# Design review: a nanobody against a Cytophagia anti-anti-sigma factor

The target is an anti-anti-sigma factor from Cytophagia. The site lies mainly on a helix near its C-terminus and the strands and loops beside it.

Target sequence: MKFSIEKESLYTVFKLEEEKLDSTLSPELKSELVALQAQGVNNLILNLSATKYADSSGLSALLVGNRAYTENGGAFILSEVTAFVDKLLTISQLNNVLTVLATDEAAKDLILANSPEEEEE

Starting nanobody: ELQLVESGGGLVQAGGSLTVSCAASGDVFRIRVMGWSRQAPGKERELVAEITSRDTIGYADTVKGRFTISRDNAKNTLYLQMNSLKPEDTAMYYCAAITSVGRTFDRHWGQGTQVTVSG

Predicted starting complex, target first:
């Protein structure tokens, strides 16, 4: 699985560099996202700018990632989602469950804006 | 509750300009991202532009250089200045916001305002 990673103290940007998010990729992506969370990554930005296609197996991987981060009090944000994948999320009604932003910088801003609230609680 | 109300839509000639507005009211303190999406007849809703509470801006490729998103925090109002309008820009334009409550994010939509570009 091709990817690049930008790991910072408050967030990690995981850029998937695969054109298809399907059953051939989904198990490895699930494993990586869960492993990062277990290593102390609390806020994950999944950049999908290279991903042109997805299927139900791929959507399952996104939902597993979402659960892993949000159930532990963190954020899971999709960025730079391509037209076909965005349409698939909308048709599947996952656009109400998953947080999607246009750019990595918008996702970083959303994570940074919420940091004071976590400290107060 | 957060409420979003769009205004300023209408009929404009190709090559013309139009500004649409979105007034936010209610629980505005929790807004972290605002944006515009549009839905043309027979098409899916697509993102047009977004702006974060830290003023990071993103645009869809189809509108870059023609559209400008801005926000007036004193009035809790989001704007979309649309220049060099084309017939393919004809759509219902929706204001959207992402709010945070604790560690969860919620997306809110306005009712939309119609923009029609005649050739």
């Amino acid at each position: 699985m091709k990817f690049s990673i930008e790991k910072e103290s408050l967030y990690t940007v995981f850029k998937l560099e695969e054109e298809k998010l399907d059953s051939t990729l989904s198990p490895e992506l699930k494993s990586e996202l869960v492993a990062l969370q277990a290593q102390g990554v609390n806020n994950l930005i999944l950049n999908l700018s290279a991903t042109k296609y997805a299927d139900s197996s791929g959507l399952s991987a996104l939902l597993v990632g979402n659960r892993a981060y949000t159930e532990n009090g963190g954020a899971f944000i999709l960025s730079e989602v391509t037209a076909f994948v965005d349409k698939l999320l909308t048709i599947s009604q996952l656009n109400n469950v998953l947080t999607v932003l246009a750019t990595d910088e918008a996702a970083k801003d959303l994570i940074l804006a919420n940091s004071p609230e976590e400290e107060e609680e | 509750e957060l409420q979003l109300v769009e205004s300023g839509g209408g009929l404009v000639q190709a090559g013309g300009s139009l500004t649409v507005s979105c007034a936010a009211s209610g629980d505005v303190f929790r807004i972290r991202v605002m944006g515009w999406s549009r839905q043309a007849p027979g098409k899916e809703r697509e993102l047009v532009a977004e702006i974060t509470s830290r003023d990071t801006i993103g645009y869809a490729d189809t509108v870059k250089g023609r559209f400008t998103i801005s926000r007036d925090n004193a009035k809790n109002t989001l704007y979309l200045q649309m220049n060099s309008l084309k017939p393919e820009d004809t759509a219902m334009y929706y204001c959207a916001a992402i709010t945070s409550v604790g560690r969860t994010f919620d997306r809110h939509w306005g009712q939309g305002t119609q923009v029609t570009v005649s050739g």

Numbering runs sequentially along each chain, without an antibody scheme. All structures and outcomes here are computed, and none is measured.

At the start, the binder's CDR1 lies against target Leu101 and Leu110, its CDR2 reaches Ala102 and the helix around Asp109, and its CDR3 meets Gly73, Ala75, Thr99 and Asn114. Each trial mutates the best design so far, the incumbent, and is compared with it.

## 1. Position 52

Mutating threonine 52 to tyrosine in CDR2 makes predicted affinity fall sharply. The threonine sits against target Ala106 and Asp109 and hydrogen-bonds to the latter, whereas the variant cannot be placed reliably. An aromatic ring is probably too large this close to the helix.

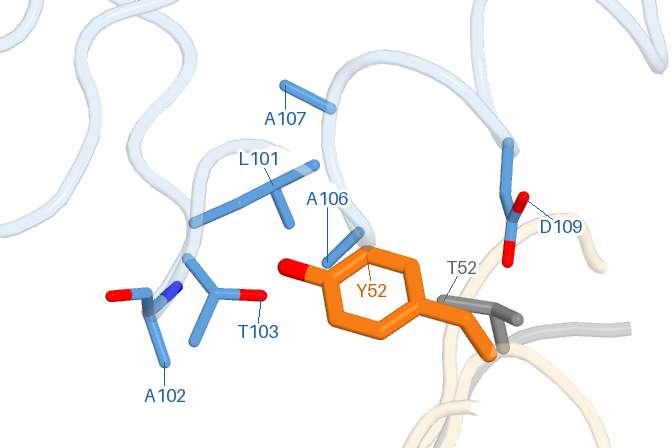
Threonine 52 to tyrosine, overlaid on the earlier pose, with the old side chain gray, the new one orange and target residues, including Ala106 and Asp109, blue. The close-ups each come from a single predicted structure, whose polar contacts are dashed; the text goes by what most predictions agree on, which may be fewer bonds.

## 2. Positions 50 and 53

Changing glutamate 50 to valine and serine 53 to isoleucine, both in CDR2, is predicted to impair binding severely. Glu50 lies against target Leu101 and Ala102 and hydrogen-bonds to the Ala102 backbone, while Ser53 only grazes Ala113. No dependable complex emerges. Valine cannot make that hydrogen bond, a plausible cause, but the trial does not separate the mutations.

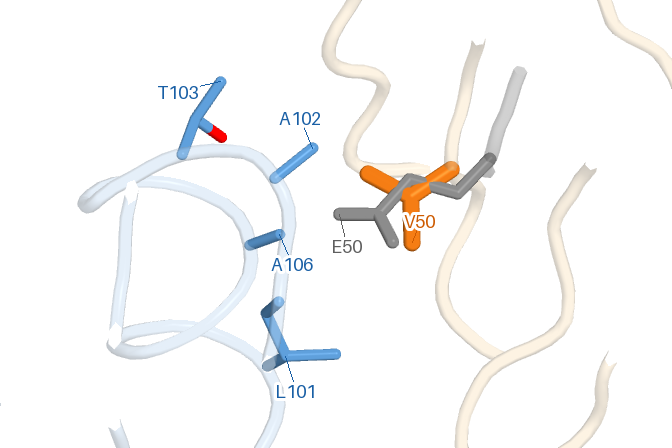
Glutamate 50 to valine, beside target Leu101 and Ala102.

## 3. Position 103

With arginine 103 to lysine in CDR3, computed binding is essentially unchanged. Both side chains are long and positive, and both rest on target Gly73. The starting design remains the incumbent.

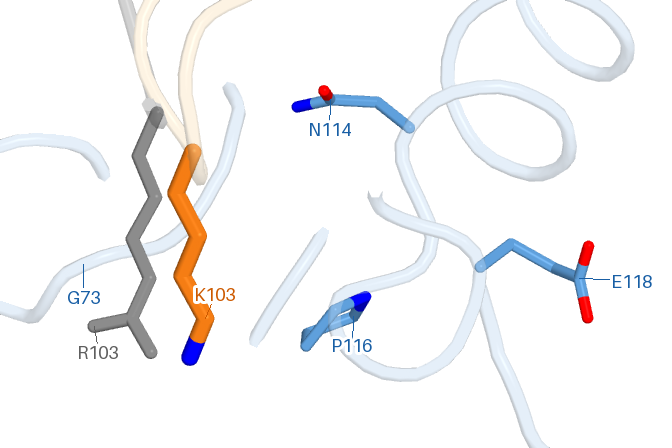
Arginine 103 to lysine, with target Gly73 and Asn114.

## 4. Position 54

The CDR2 mutation arginine 54 to aspartate sends computed binding down. Arginine contacts target Asp109 and Leu112, while the variant has no trustworthy placement. A short acidic side chain probably loses that reach and repels Asp109.

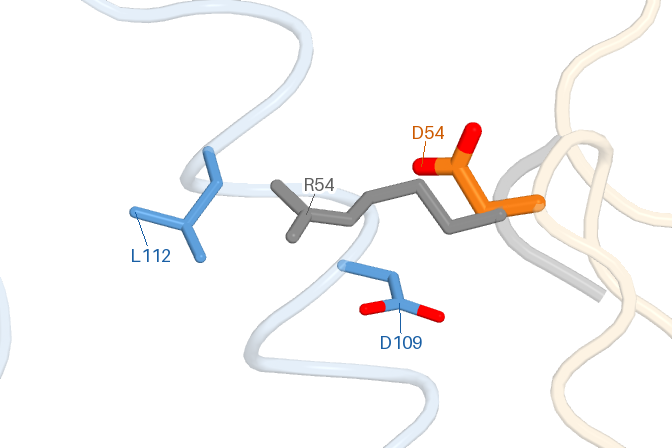
Arginine 54 to aspartate, near target Asp109 and Leu112.

## 5. Position 32

Mutating arginine 32 to glutamate in CDR1 is predicted to improve binding, and the variant becomes the incumbent. Either residue leans on target Leu110, so the contacts do not explain the gain.

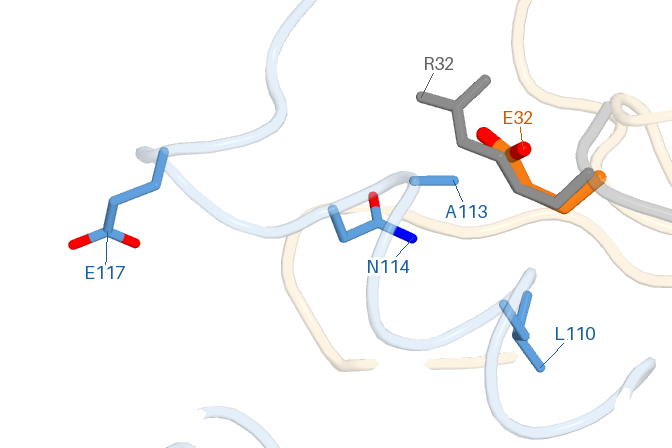
Arginine 32 to glutamate, with target Leu110, Ala113 and Asn114.

## 6. Position 58

With glycine 58 to phenylalanine in CDR2, predicted affinity rises. Glycine hardly reaches target Ala102, whereas the ring covers both Ala102 and Thr103. Burying this loop surface appears to outweigh the loss of binder Glu50's contact with target Leu101. Phe58 is carried forward.

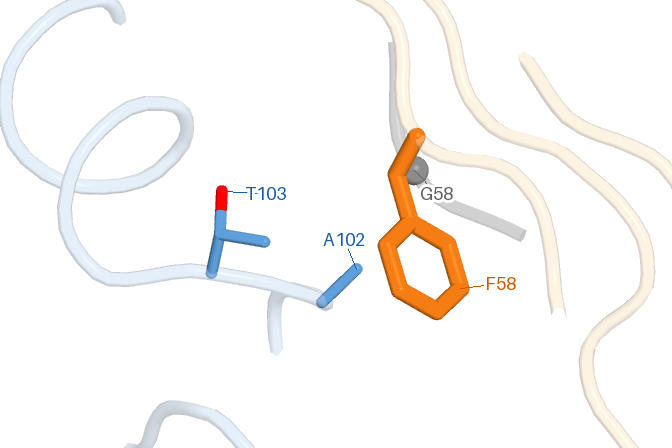
Glycine 58 to phenylalanine, beside target Ala102 and Thr103.

## 7. Positions 58 and 102

Combining phenylalanine 58 to tryptophan with glycine 102 to tyrosine leaves predicted affinity level. Tryptophan covers target Ala102 and Thr103 as phenylalanine does. In CDR3, glycine skims target Asn114, and tyrosine only brushes Asn114 and Gly73. The added bulk seems to find little to bury, and neither mutation is kept.

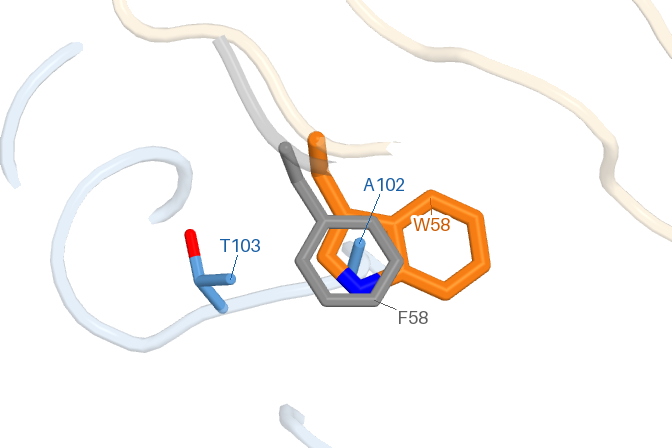
Phenylalanine 58 to tryptophan, with target Ala102 and Thr103.

## 8. Positions 53 and 102

After serine 53 to methionine and glycine 102 to histidine, computed binding stays about the same. Met53 gives up serine's faint contact with target Ala113, and His102 only skims Asn114 and Glu119. Binder Phe105 gains a contact with target Asn114, without evident benefit. The incumbent stands.

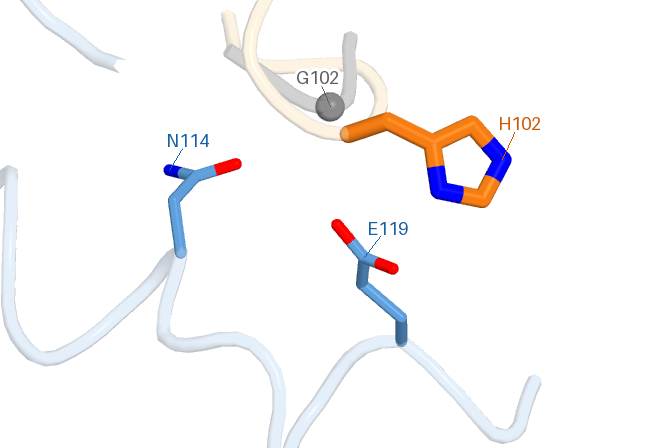
Glycine 102 to histidine, near target Asn114 and Glu119.

## 9. Position 54

A variant carrying arginine 54 to isoleucine is predicted to bind far more weakly. Arginine's contacts with target Asp109 and Leu112 give way to an uncertain binding mode. Isoleucine might suit the leucine, but it lacks the length and charge that probably complement the aspartate.

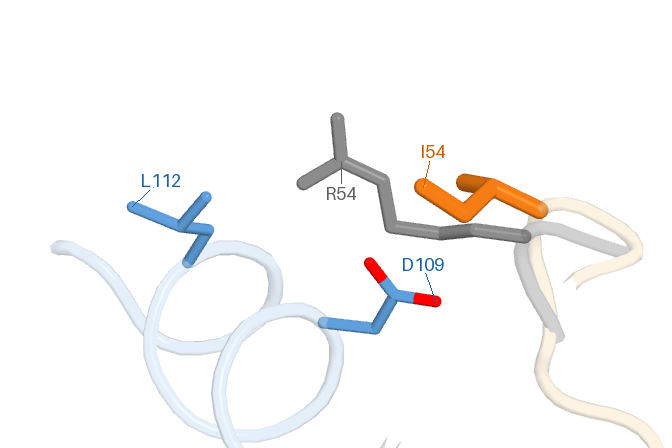
Arginine 54 to isoleucine, with target Asp109 and Leu112.

## 10. Positions 53 and 98

Pairing serine 53 to leucine with isoleucine 98 to leucine makes little difference to predicted affinity. Leu53 finds no lasting partner. In CDR3, residue 98 shifts from target Leu101 to Leu110, and binder Phe105 loses target Ala75. One hydrophobic contact may simply stand in for another. Neither mutation is retained.

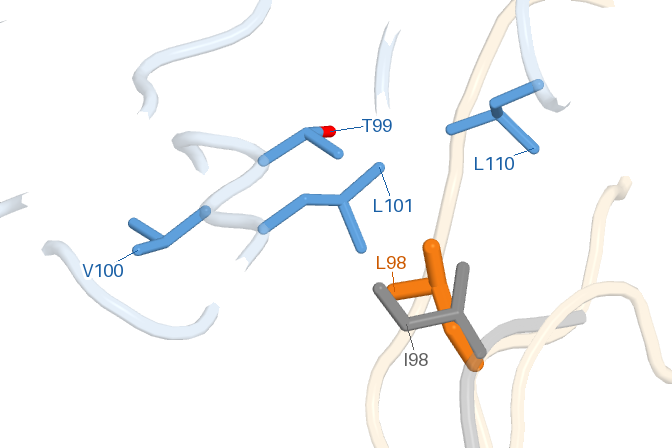
Isoleucine 98 to leucine, with target Leu101 and Leu110.

## 11. Position 100

Changing serine 100 to tyrosine in CDR3 is predicted to impair binding. Serine hydrogen-bonds to target Asn114, while tyrosine merely rests against it. Binder Arg103 and Phe105 also lose their respective contacts with target Gly74 and Ala75, suggesting that the ring displaces the loop.

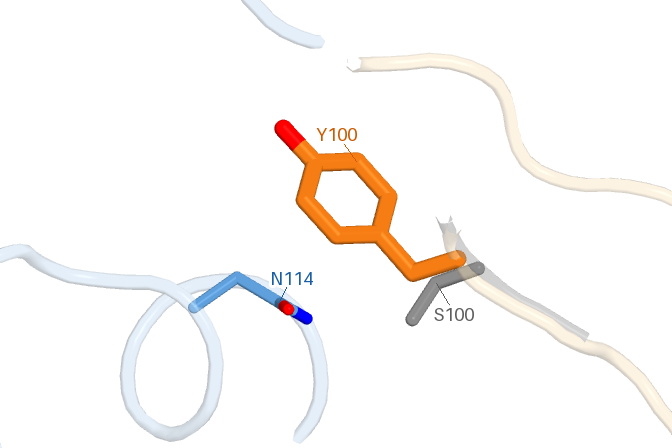
Serine 100 to tyrosine, beside target Asn114.

## 12. Position 50

With glutamate 50 to tryptophan, computed binding goes down steeply. Glutamate hydrogen-bonds to the backbone of target Ala102, and the variant has no credible docked position. The indole cannot accept that bond as a carboxylate does, and it may also crowd the loop.

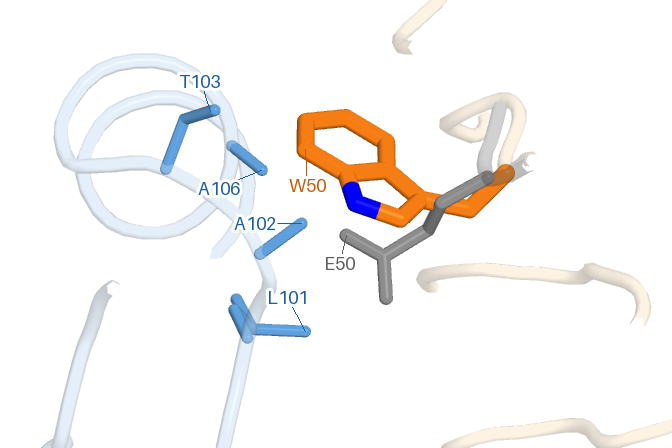
Glutamate 50 to tryptophan, overlaid on the earlier pose, near target Leu101, Ala102 and Thr103.

## 13. Position 50

Mutating glutamate 50 to isoleucine causes a large fall in predicted affinity. This side chain cannot bond to the target Ala102 backbone either, and the placement is again unreliable. Since isoleucine is much smaller than tryptophan, the missing carboxylate is a likelier shared cause than bulk.

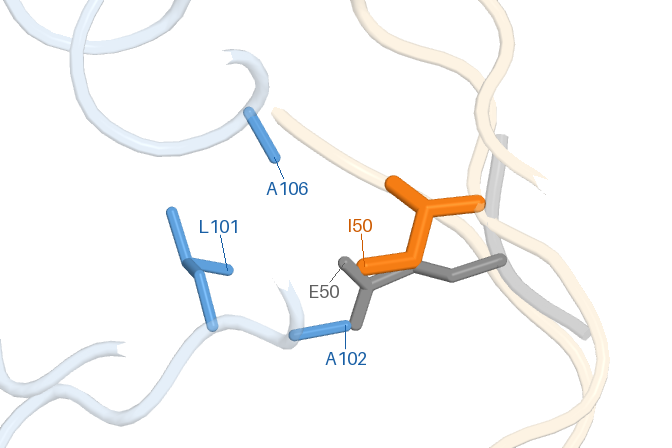
Glutamate 50 to isoleucine, with target Leu101, Ala102 and Ala106.

## 14. Position 103

With arginine 103 to leucine, the nanobody is predicted to bind more tightly. In the incumbent, arginine hydrogen-bonds to target Asn43 and touches Gly74. Leucine gives up the bond but nestles against Gly74, Ala75 and Asn114. A compact nonpolar group apparently fits these small residues better than a long charged one. Leu103 joins Glu32 and Phe58 in the incumbent.

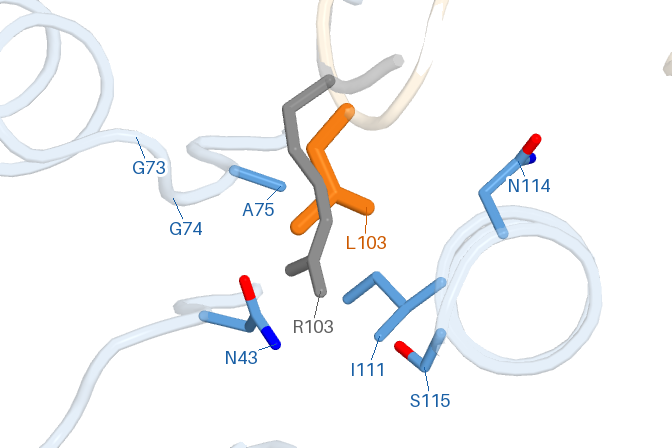
Arginine 103 to leucine, among target Asn43, Gly74, Ala75 and Asn114.

## 15. Positions 50 and 105

Together, glutamate 50 to aspartate and phenylalanine 105 to aspartate are predicted to impair binding greatly. Glu50 bonds to the target Ala102 backbone, and Phe105 in CDR3 covers target Ala75, Ile77, Thr99 and Leu110. The variant yields no convincing complex. Aspartate may be too short at 50 and too polar at 105, and either could account for the result.

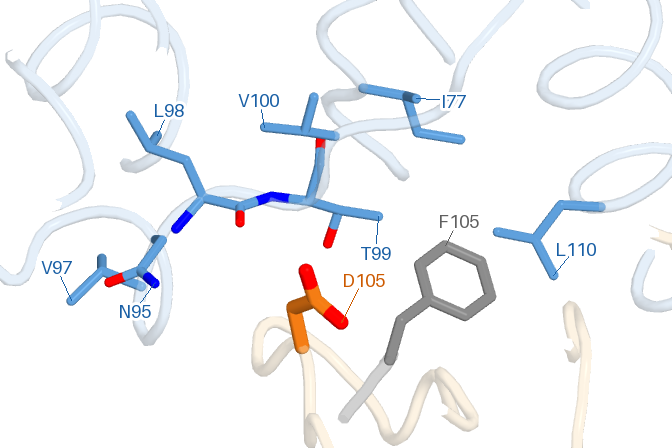
Phenylalanine 105 to aspartate, overlaid on the earlier pose, with target Ile77, Thr99 and Leu110.

## 16. Positions 32 and 100

When glutamate 32 to arginine accompanies serine 100 to alanine, computed binding goes up. Ala100 loses serine's hydrogen bond to target Asn114 and scarcely meets it. Arg32 keeps the contact with target Leu110 and now lies against Asn114 and bonds to it.

Glutamate is preferred in trial 5, with Ser100 present, so the choice at 32 may depend on its neighbours. Alanine perhaps frees Asn114 for arginine, although neither mutation can be credited alone. Both are carried forward.

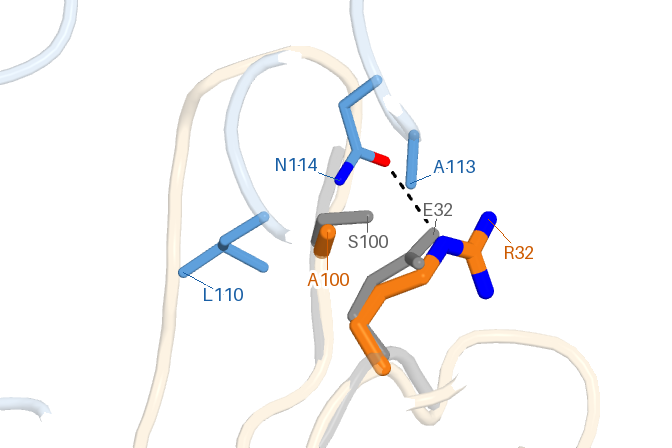
Glutamate 32 to arginine and serine 100 to alanine, with target Leu110, Ala113 and Asn114.

## 17. Position 54

Changing arginine 54 to lysine holds predicted affinity steady. Lysine stays against target Asp109 and trades Leu112 for Ala113, which suggests that a long, positive side chain is what matters here. The incumbent keeps arginine.

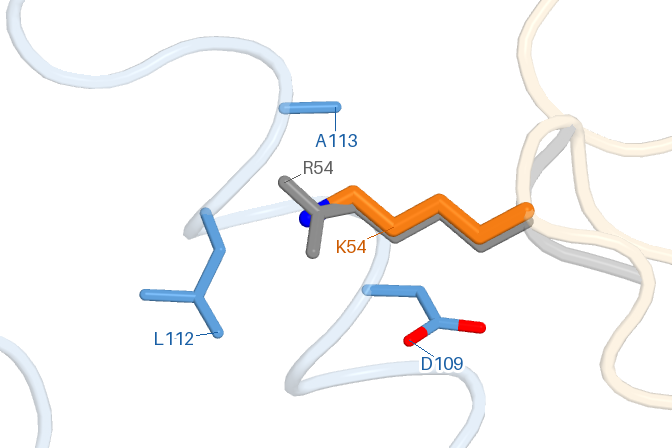
Arginine 54 to lysine, near target Asp109, Leu112 and Ala113.

## 18. Position 54

With arginine 54 to tryptophan, predicted affinity falls. The ring keeps target Asp109 and exchanges Leu112 for Leu110 and Ala113, while binder Thr52 no longer presses against Asp109. Broader coverage of the helix seems not to repay the lost charge and the disturbed neighbour, so arginine stays.

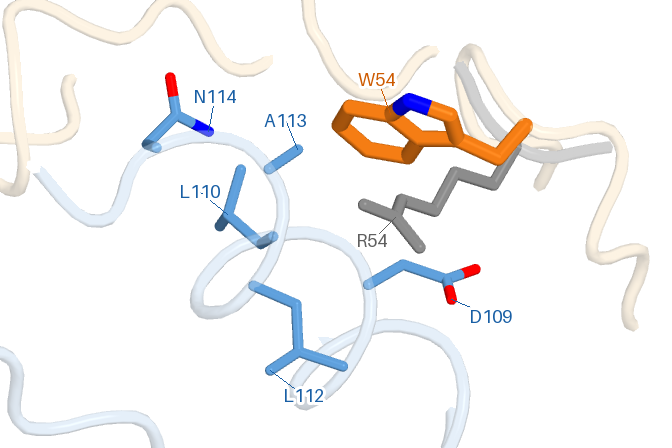
Arginine 54 to tryptophan, with target Asp109, Leu110, Leu112 and Ala113.

## 19. Position 102

Mutating glycine 102 to lysine leaves computed binding much as it is. Both residues only brush target Asn114, consistent with a position at the rim of the interface. The mutation is not adopted.

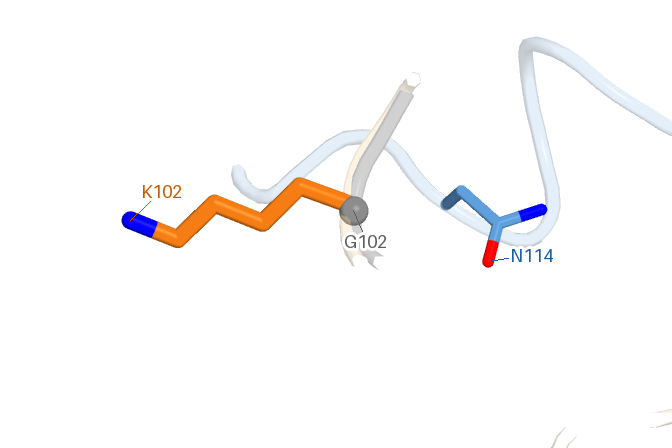
Glycine 102 to lysine, beside target Asn114.

## The best design and what the target wants

The best design comes from trial 16 and is predicted to bind far more tightly than the start, with a confidently modelled interface. It carries glycine 58 to phenylalanine, serine 100 to alanine and arginine 103 to leucine, with position 32 back at arginine.

Final nanobody: ELQLVESGGGLVQAGGSLTVSCAASGDVFRIRVMGWSRQAPGKERELVAEITSRDTIFYADTVKGRFTISRDNAKNTLYLQMNSLKPEDTAMYYCAAITAVGLTFDRHWGQGTQVTVSG

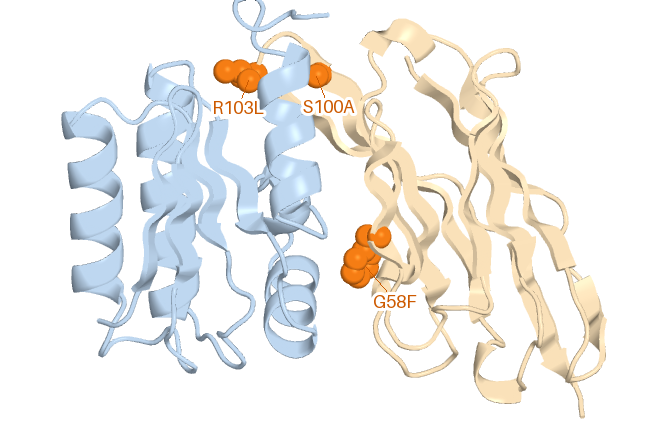
The final complex, with the target pale blue, the binder pale orange and the side chains that differ from the start as orange spheres.

In CDR2, the predictions favor glutamate at 50 to bond with the target Ala102 backbone, a small hydrogen-bonding threonine at 52, and arginine or lysine at 54 beside target Asp109. They also favor an aromatic ring at 58, over target Ala102 and Thr103.

In CDR3, they favor leucine at 103 against target Gly74 and Ala75, and a small residue at 100, best as alanine paired with CDR1 Arg32 bonding to target Asn114. Binder Phe105 covers the hydrophobic patch around target Ile77 and Leu110 and is probably worth keeping, though no trial isolates it. Also present but untested are the salt bridge from binder Glu44 to target Lys87, and hydrogen bonds from binder Thr56 to target Asp109 and from binder Arg107 to the target Val100 backbone.

The predictions disfavor hydrophobic replacements at binder position 50, large rings at 52 or 100, and acidic or uncharged residues at 54. Positions 53 and 102 make little contact and show no computed gain in the variants tried.